# A nanobody against a cyanobacterial single-stranded DNA-binding protein

An arginine stood at the head of a helix on the target, a single-stranded DNA-binding protein from the Cyanobacteriota/Melainabacteria group. It offered the nanobody binder both a positive charge and a long flank to pack against.

Target sequence: MSSNNQIVLIGRIGNEVNETLRYVNGTAVSEVSLAVNRPGRNRDGERITDWVRCEFWDRQAEVLSQYAQKGGLISVAGALRIDSWEKDGQRRQKVFVRAHHFEFLGARQRHEEAAPAEAAA

Starting binder sequence: QVQLQESGGGLVQAGGSLRLSCAASAALSSFDVWGWYRQAPGKERAAAAAANKNGKTTAADSVKGRFTISRDNAKNTVYLQMNSLKPEDTAVYYCAAFRVTGRFKEYWGQGTQVTVSS

A model of the two together, with the target as the first chain:
Amino acid sequence: MSSNNQIVLIGRIGNEVNETLRYVNGTAVSEVSLAVNRPGRNRDGERITDWVRCEFWDRQAEVLSQYAQKGGLISVAGALRIDSWEKDGQRRQKVFVRAHHFEFLGARQRHEEAAPAEAAA
Amino acid sequence: QVQLQESGGGLVQAGGSLRLSCAASAALSSFDVWGWYRQAPGKERAAAAAANKNGKTTAADSVKGRFTISRDNAKNTVYLQMNSLKPEDTAVYYCAAFRVTGRFKEYWGQGTQVTVSS
Repeated sequence: MSSNNQIVLIGRIGNEVNETLRYVNGTAVSEVSLAVNRPGRNRDGERITDWVRCEFWDRQAEVLSQYAQKGGLISVAGALRIDSWEKDGQRRQKVFVRAHHFEFLGARQRHEEAAPAEAAA
Repeated sequence: QVQLQESGGGLVQAGGSLRLSCAASAALSSFDVWGWYRQAPGKERAAAAAANKNGKTTAADSVKGRFTISRDNAKNTVYLQMNSLKPEDTAVYYCAAFRVTGRFKEYWGQGTQVTVSS
């Protein structure tokens, strides 16, 4: 039996994607820390932002590392992944979206430098 | 209907140099990223080098310092300068161009063979 595992997000890039580019067995991998605002505001009138780790592979990883800019608005589609391992007797987890699609929704670098990069993983 | 055409491949001795060219049927300014990819026999296609319209370039670790991507906007041509070639650089080299504003689109050439003899 197969299961359905789909995530679609719209948010703003919060990191320097080019700095995340690496190669695993010759295949490119890059990471976007995506700022996703919750609807509404907290008690202080501030927006609540969820930071979602998105992982891109191959051509998309390389293209994003070349083109993506902090503050850029993108749509990301993929599957939720939870990688687990043990180190020194402790279980570790990495939760991320394994992305298979993105679409830039607009380049608003000068007018919408909103999300702080340091909130990323 | 964008077309990309590679040229400049061929046979070269180890330690030699080649310059690949990729002519585009559309203005290079209509793309956001350009890249060169290669596929060795029995292996998956892998990135060699890429550039964006702001002049930023990257190269895979295996070719860093030996391969340089460049372009001539007036000729709508992207280049790959390959120096200090090794037998492991033997592959079909593909030119690629990408539009990432809006919907992601990718365009590929037909490939050109590069063979490096020992």

All structures were computed, so every effect on binding is a prediction rather than a measurement. Numbering runs sequentially along each chain, with no antibody scheme. Each variant was compared with the template, the best design up to that point.

## Arginine in place of Glu106

Glu106, in the binder's CDR3 loop, formed a salt bridge with the target's Arg59. When arginine was modeled there, the complex was destabilized. No reliable pose emerged, probably because attraction had become repulsion.

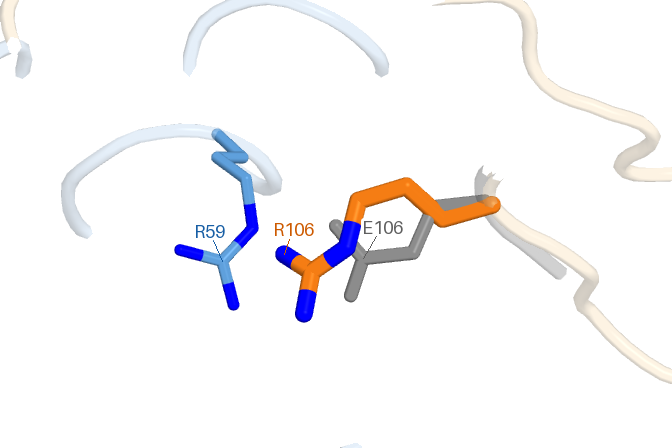
Arginine in place of Glu106 near Arg59, with the old side chain gray, the new one orange and target residues blue. Dashes in these pictures mark polar contacts in a single prediction; the text counts only contacts that most of the models share.

## Asparagine in place of Asp32

Asp32, in CDR1, rested against the target's Tyr67. Asparagine likely made the binder looser than the template. Its placement became uncertain, which the old contact did not explain, though the lost charge may have mattered.

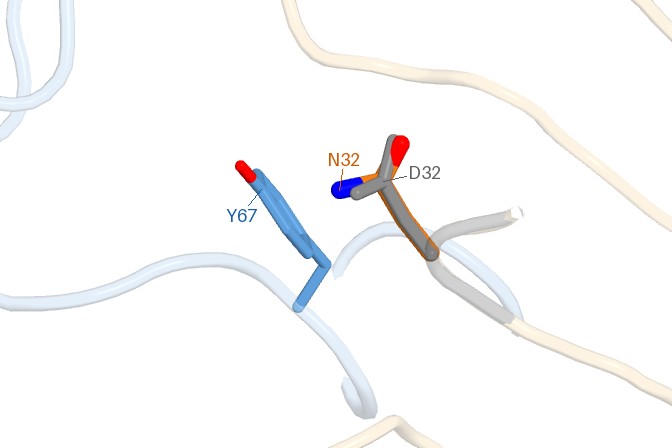
Asparagine in place of Asp32, near the target's Tyr67.

## Lysine in place of Val33

Val33, also in CDR1, packed against the target's Val63, Gln66 and Tyr67. Predicted binding with lysine was worse than the template's. The variant found no convincing fit, suggesting that a long, charged chain did not suit this snug spot.

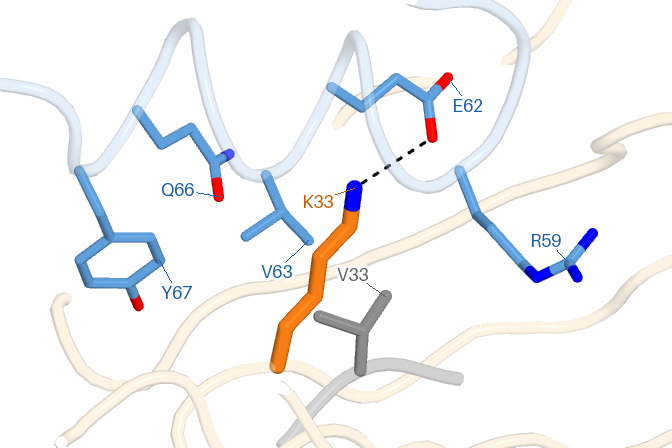
Lysine in place of Val33, with the target's Val63, Gln66 and Tyr67.

## Phenylalanine in place of Val100

Val100, in CDR3, nestled among the target's Val63, Tyr67, Phe102 and Phe104. In the phenylalanine variant, predicted recognition was poorer. No dependable complex formed, perhaps because another ring overfilled this aromatic patch.

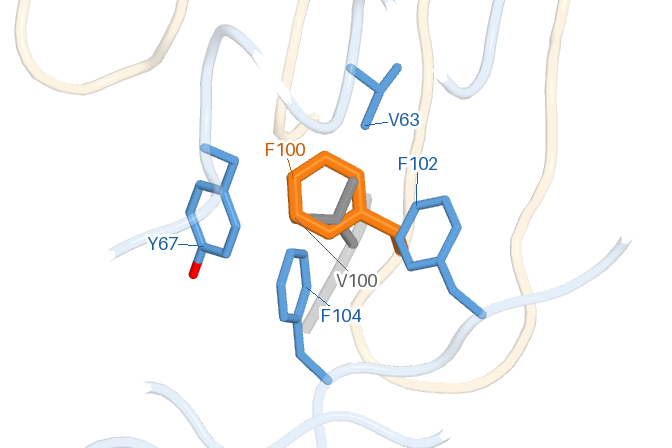
Phenylalanine in place of Val100, with the target's Val63, Tyr67, Phe102 and Phe104.

## Glutamate in place of Phe104

The binder's own Phe104, in CDR3, lay against the target's Gln60, Val63 and Phe102. Should the binder carry glutamate, its affinity was expected to fall. The pose became doubtful, plausibly because burying a charge against nonpolar groups is costly.

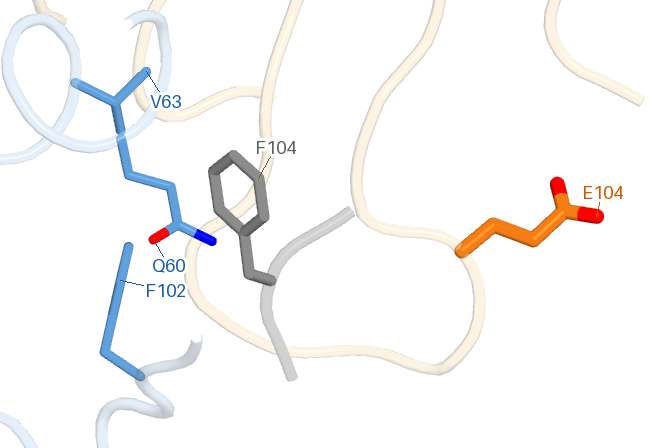
Glutamate in place of Phe104, near the target's Gln60, Val63 and Phe102.

## Tyrosine in place of Phe98

Phe98, in CDR3, touched the target's Val63. With tyrosine, predicted binding improved greatly, and this variant became the template.

Tyr98 kept Val63 and also reached Arg59 as the binder shifted. The binder's Ala46 now met the target's Gly26, Ala47 made a backbone hydrogen bond with that glycine, and Thr58 reached the target's Leu21, while Trp108 left Arg59. The hydroxyl-bearing ring may have suited the border between nonpolar and charged surfaces, although the gain could also have come from the wider repositioning.

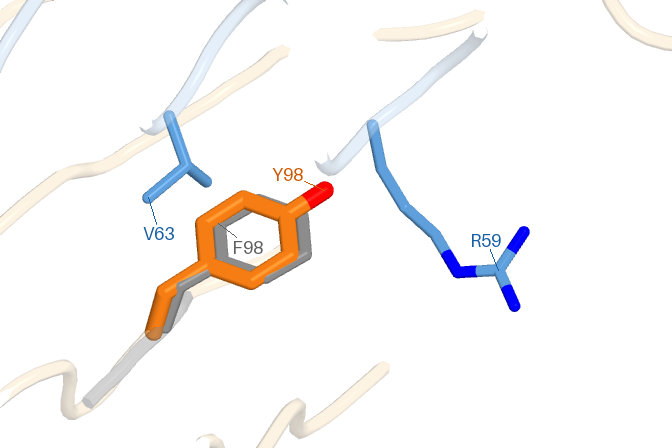
Tyrosine in place of Phe98, with the target's Arg59 and Val63.

## Aspartate in place of Tyr98

Tyr98 spanned the target's Arg59 and Val63. When aspartate was modeled there, the complex was severely destabilized. No trustworthy arrangement remained, suggesting that a charge complementary to Arg59 could not replace the ring's packing.

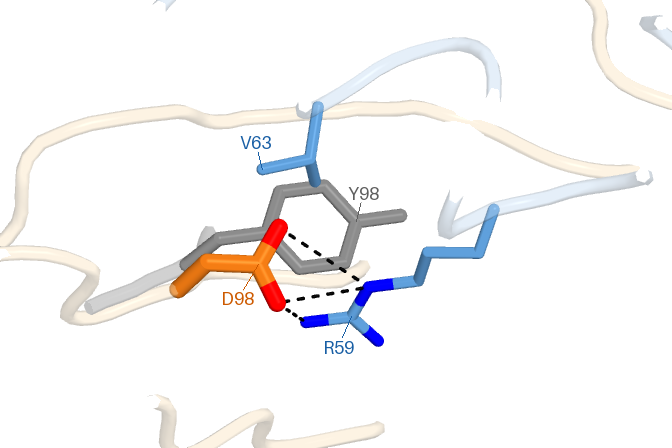
Aspartate in place of Tyr98, with the target's Arg59 and Val63.

## Glutamine in place of Ala51

Ala51, in CDR2, only grazed the target's Gln66. Glutamine likely made the binder much looser than the template. The docking was unresolved, and so faint a contact gave no explanation, though a larger side chain might have disturbed the loop.

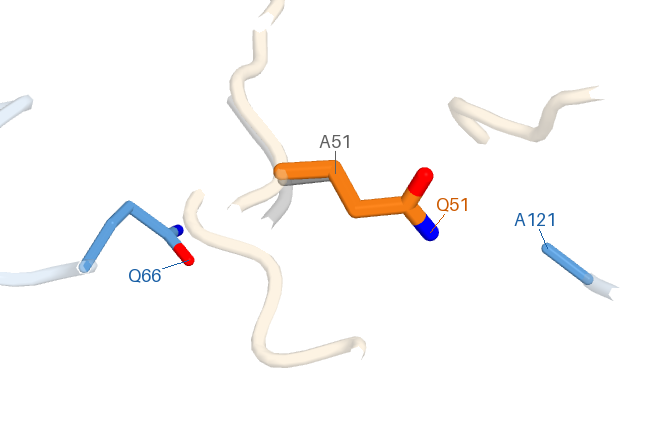
Glutamine in place of Ala51, near the target's Gln66.

## Isoleucine in place of Tyr98

The template's Tyr98 lay across the target's Arg59 and Val63. Predicted binding with isoleucine was far worse. The binder could not be placed reliably, so hydrophobicity alone seemed insufficient without a flat ring's reach.

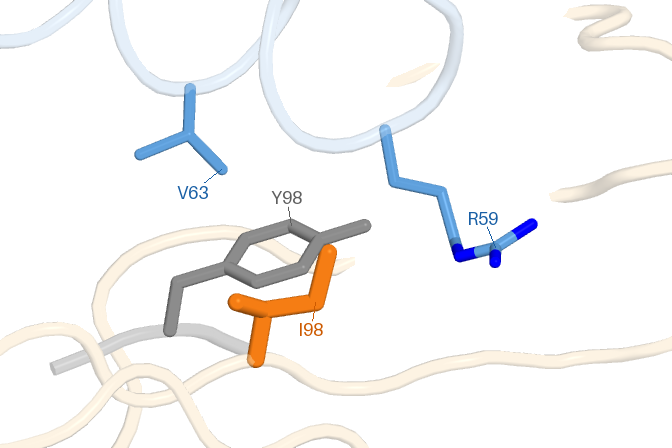
Isoleucine in place of Tyr98, with the target's Arg59 and Val63.

## Arginine in place of Phe104

The binder's Phe104 now rested on the target's Val63 and Phe102. In the arginine variant, predicted recognition was much poorer. As with glutamate, no credible pose appeared, implying that this patch disfavored either charge.

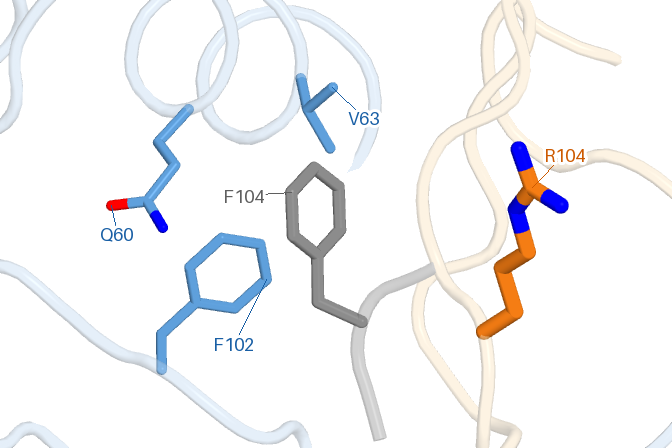
Arginine in place of Phe104, near the target's Gln60, Val63 and Phe102.

## Threonine in place of Gly102

Gly102, in CDR3, brushed the target's Glu103 and Phe104. Should the binder carry threonine, its affinity was expected to fall sharply. The complex lost definition, possibly because the loop needed glycine's small size or backbone freedom.

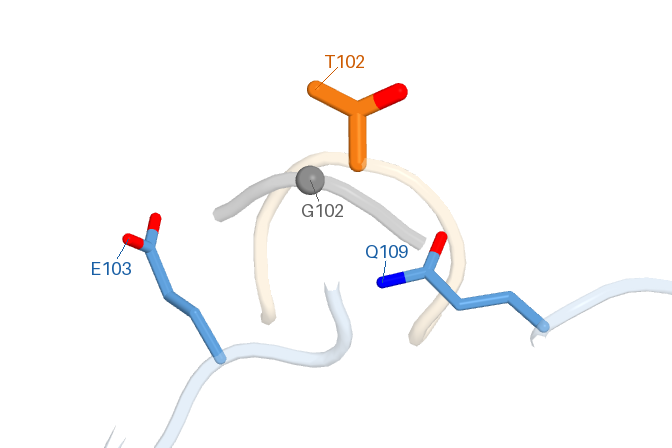
Threonine in place of Gly102, with the target's Glu103 and Gln109.

## Glutamine in place of Thr101

Thr101, in CDR3, made only glancing contact with the target's Tyr67, Ala107 and Arg108. With glutamine, predicted binding improved, and the mutation joined the template. Gln101 hydrogen-bonded to Tyr67, probably helped by its longer reach, and the binder's Ala50 gained contact with the target's Glu62.

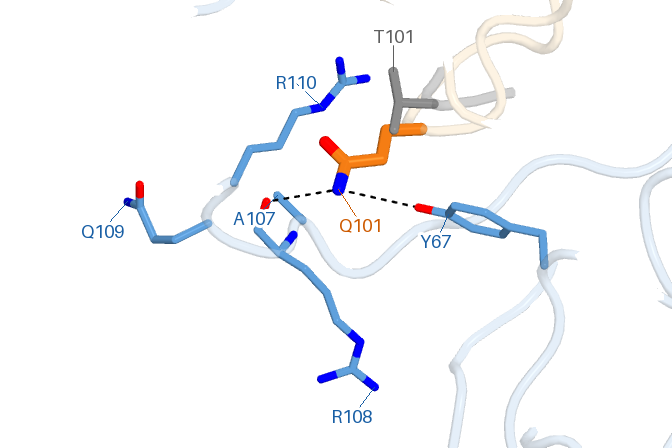
Glutamine in place of Thr101, with the target's Tyr67, Ala107 and Arg108.

## Glutamine in place of Thr57

Thr57, in CDR2, skimmed the target's Gln66. When glutamine was modeled there, the complex was essentially as stable as before, so the template stood. Gln57 remained just as peripheral, which probably explained the tolerance. The pose shifted, and the binder's Tyr37 replaced Ala50 against the target's Glu62.

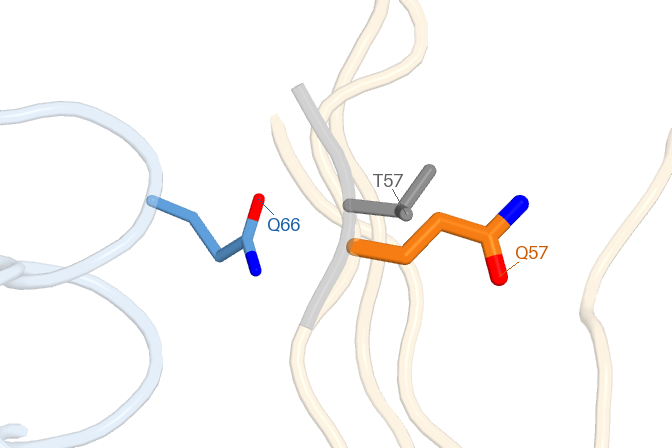
Glutamine in place of Thr57, with the target's Gln66.

## Arginine in place of Lys53

Lys53, in CDR2, had no consistent partner on the target. Arginine likely made the binder neither tighter nor looser, and was not kept. Arg53 formed a salt bridge with the target's Glu113 but approached its like-charged Arg108, effects that may have canceled. The binder's Asn54 also met the target's His111.

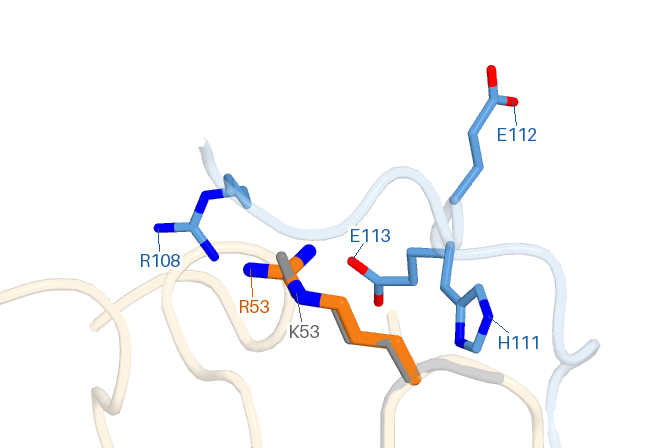
Arginine in place of Lys53, with the target's Arg108, His111 and Glu113.

## Isoleucine in place of Val33

Val33 sat against the target's Val63 and Gln66. Predicted binding with isoleucine was far worse than the template's. No well-defined pose survived the addition of a single carbon, which, together with the lysine result, pointed to a tight size limit.

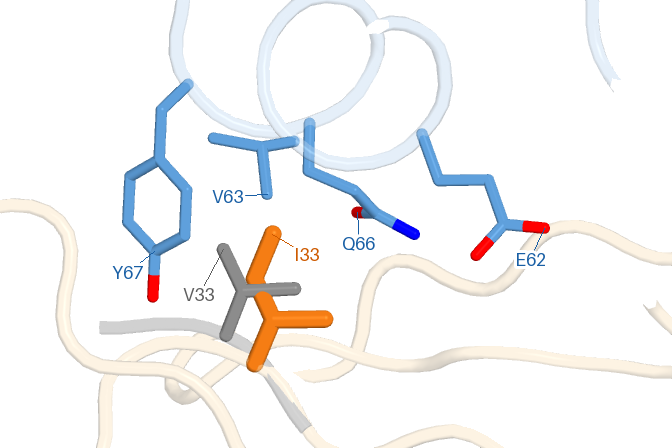
Isoleucine in place of Val33, with the target's Val63, Gln66 and Tyr67.

## Leucine in place of Phe104

The binder's Phe104 still contacted the target's Val63 and Phe102. In the leucine variant, predicted recognition was better, and it became the template.

Leu104 kept both partners, so the position apparently needed nonpolar character but not a ring. The smaller side chain may have let the surfaces settle together. The binder's Tyr37 took over from Ala50 against the target's Glu62, and Val100 lost contact with the target's Phe102.

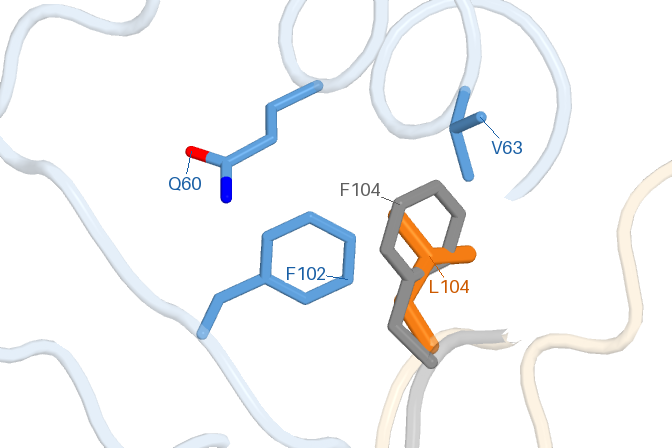
Leucine in place of Phe104, with the target's Gln60, Val63 and Phe102.

## Serine in place of Ala51

Ala51 lay at the fringe of the target's Gln66. Should the binder carry serine, its affinity was expected to hold steady, and alanine was retained. Ser51 made the same faint contact and, unlike glutamine, was presumably small enough to fit.

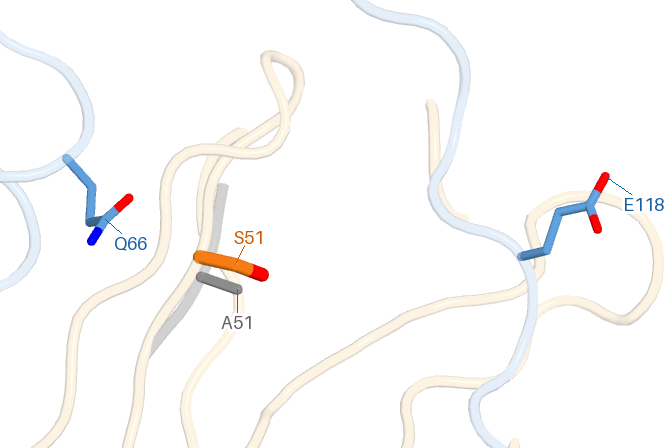
Serine in place of Ala51, with the target's Gln66.

## Phenylalanine in place of Val100

In the current template, Val100 contacted the target's Tyr67 and Phe104. With phenylalanine, predicted binding worsened greatly. The pose was again unreliable, suggesting that the intervening mutations had opened no room for a ring.

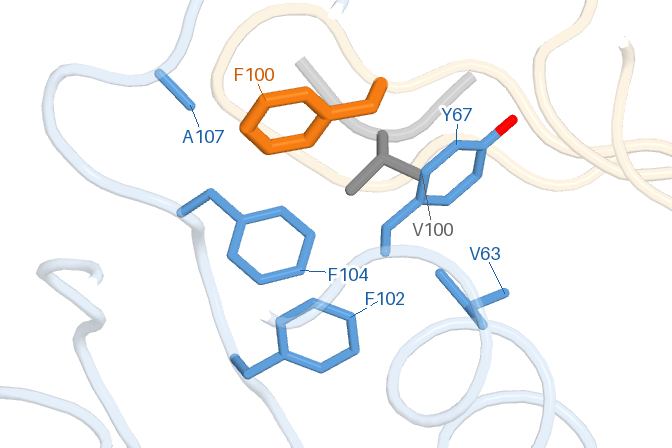
Phenylalanine in place of Val100, with the target's Tyr67, Phe102 and Phe104.

## What the predictions favored

The best design carried tyrosine in place of Phe98, glutamine in place of Thr101 and leucine in place of Phe104. It was predicted to bind far better than the starting design, although its modeled interface was only moderately certain.

Final binder sequence: QVQLQESGGGLVQAGGSLRLSCAASAALSSFDVWGWYRQAPGKERAAAAAANKNGKTTAADSVKGRFTISRDNAKNTVYLQMNSLKPEDTAVYYCAAYRVQGRLKEYWGQGTQVTVSS

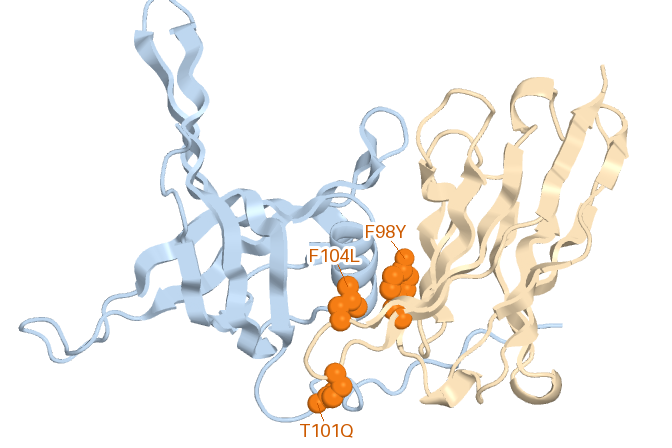
The final complex, with the target pale blue, the binder pale orange and the mutated side chains as orange spheres.

The target's helix from Arg59 to Tyr67 carried most of the interface, together with its Phe102 and Phe104. Against this surface, the predictions favored an aromatic residue at binder position 98, preferably tyrosine, a nonpolar one at 104, preferably leucine, and compact valines at 33 and 100. They also favored glutamate at 106 to pair with Arg59, aspartate at 32 and glycine at 102. Glutamine was preferred at 101, though its hydrogen bond to Tyr67 was not evident in the final model.

The binder's Tyr37 hydrogen-bonded to the target's Glu62, and its Asn52 and Thr58 to Gln66, but these positions were never varied. Positions 53 and 57 tolerated the polar replacements tried, and 51 appeared to need a small residue. The predictions argued against extra bulk at 33, 51, 100 or 102, charge at 104, loss of the ring at 98, and a positive residue at 106 facing Arg59.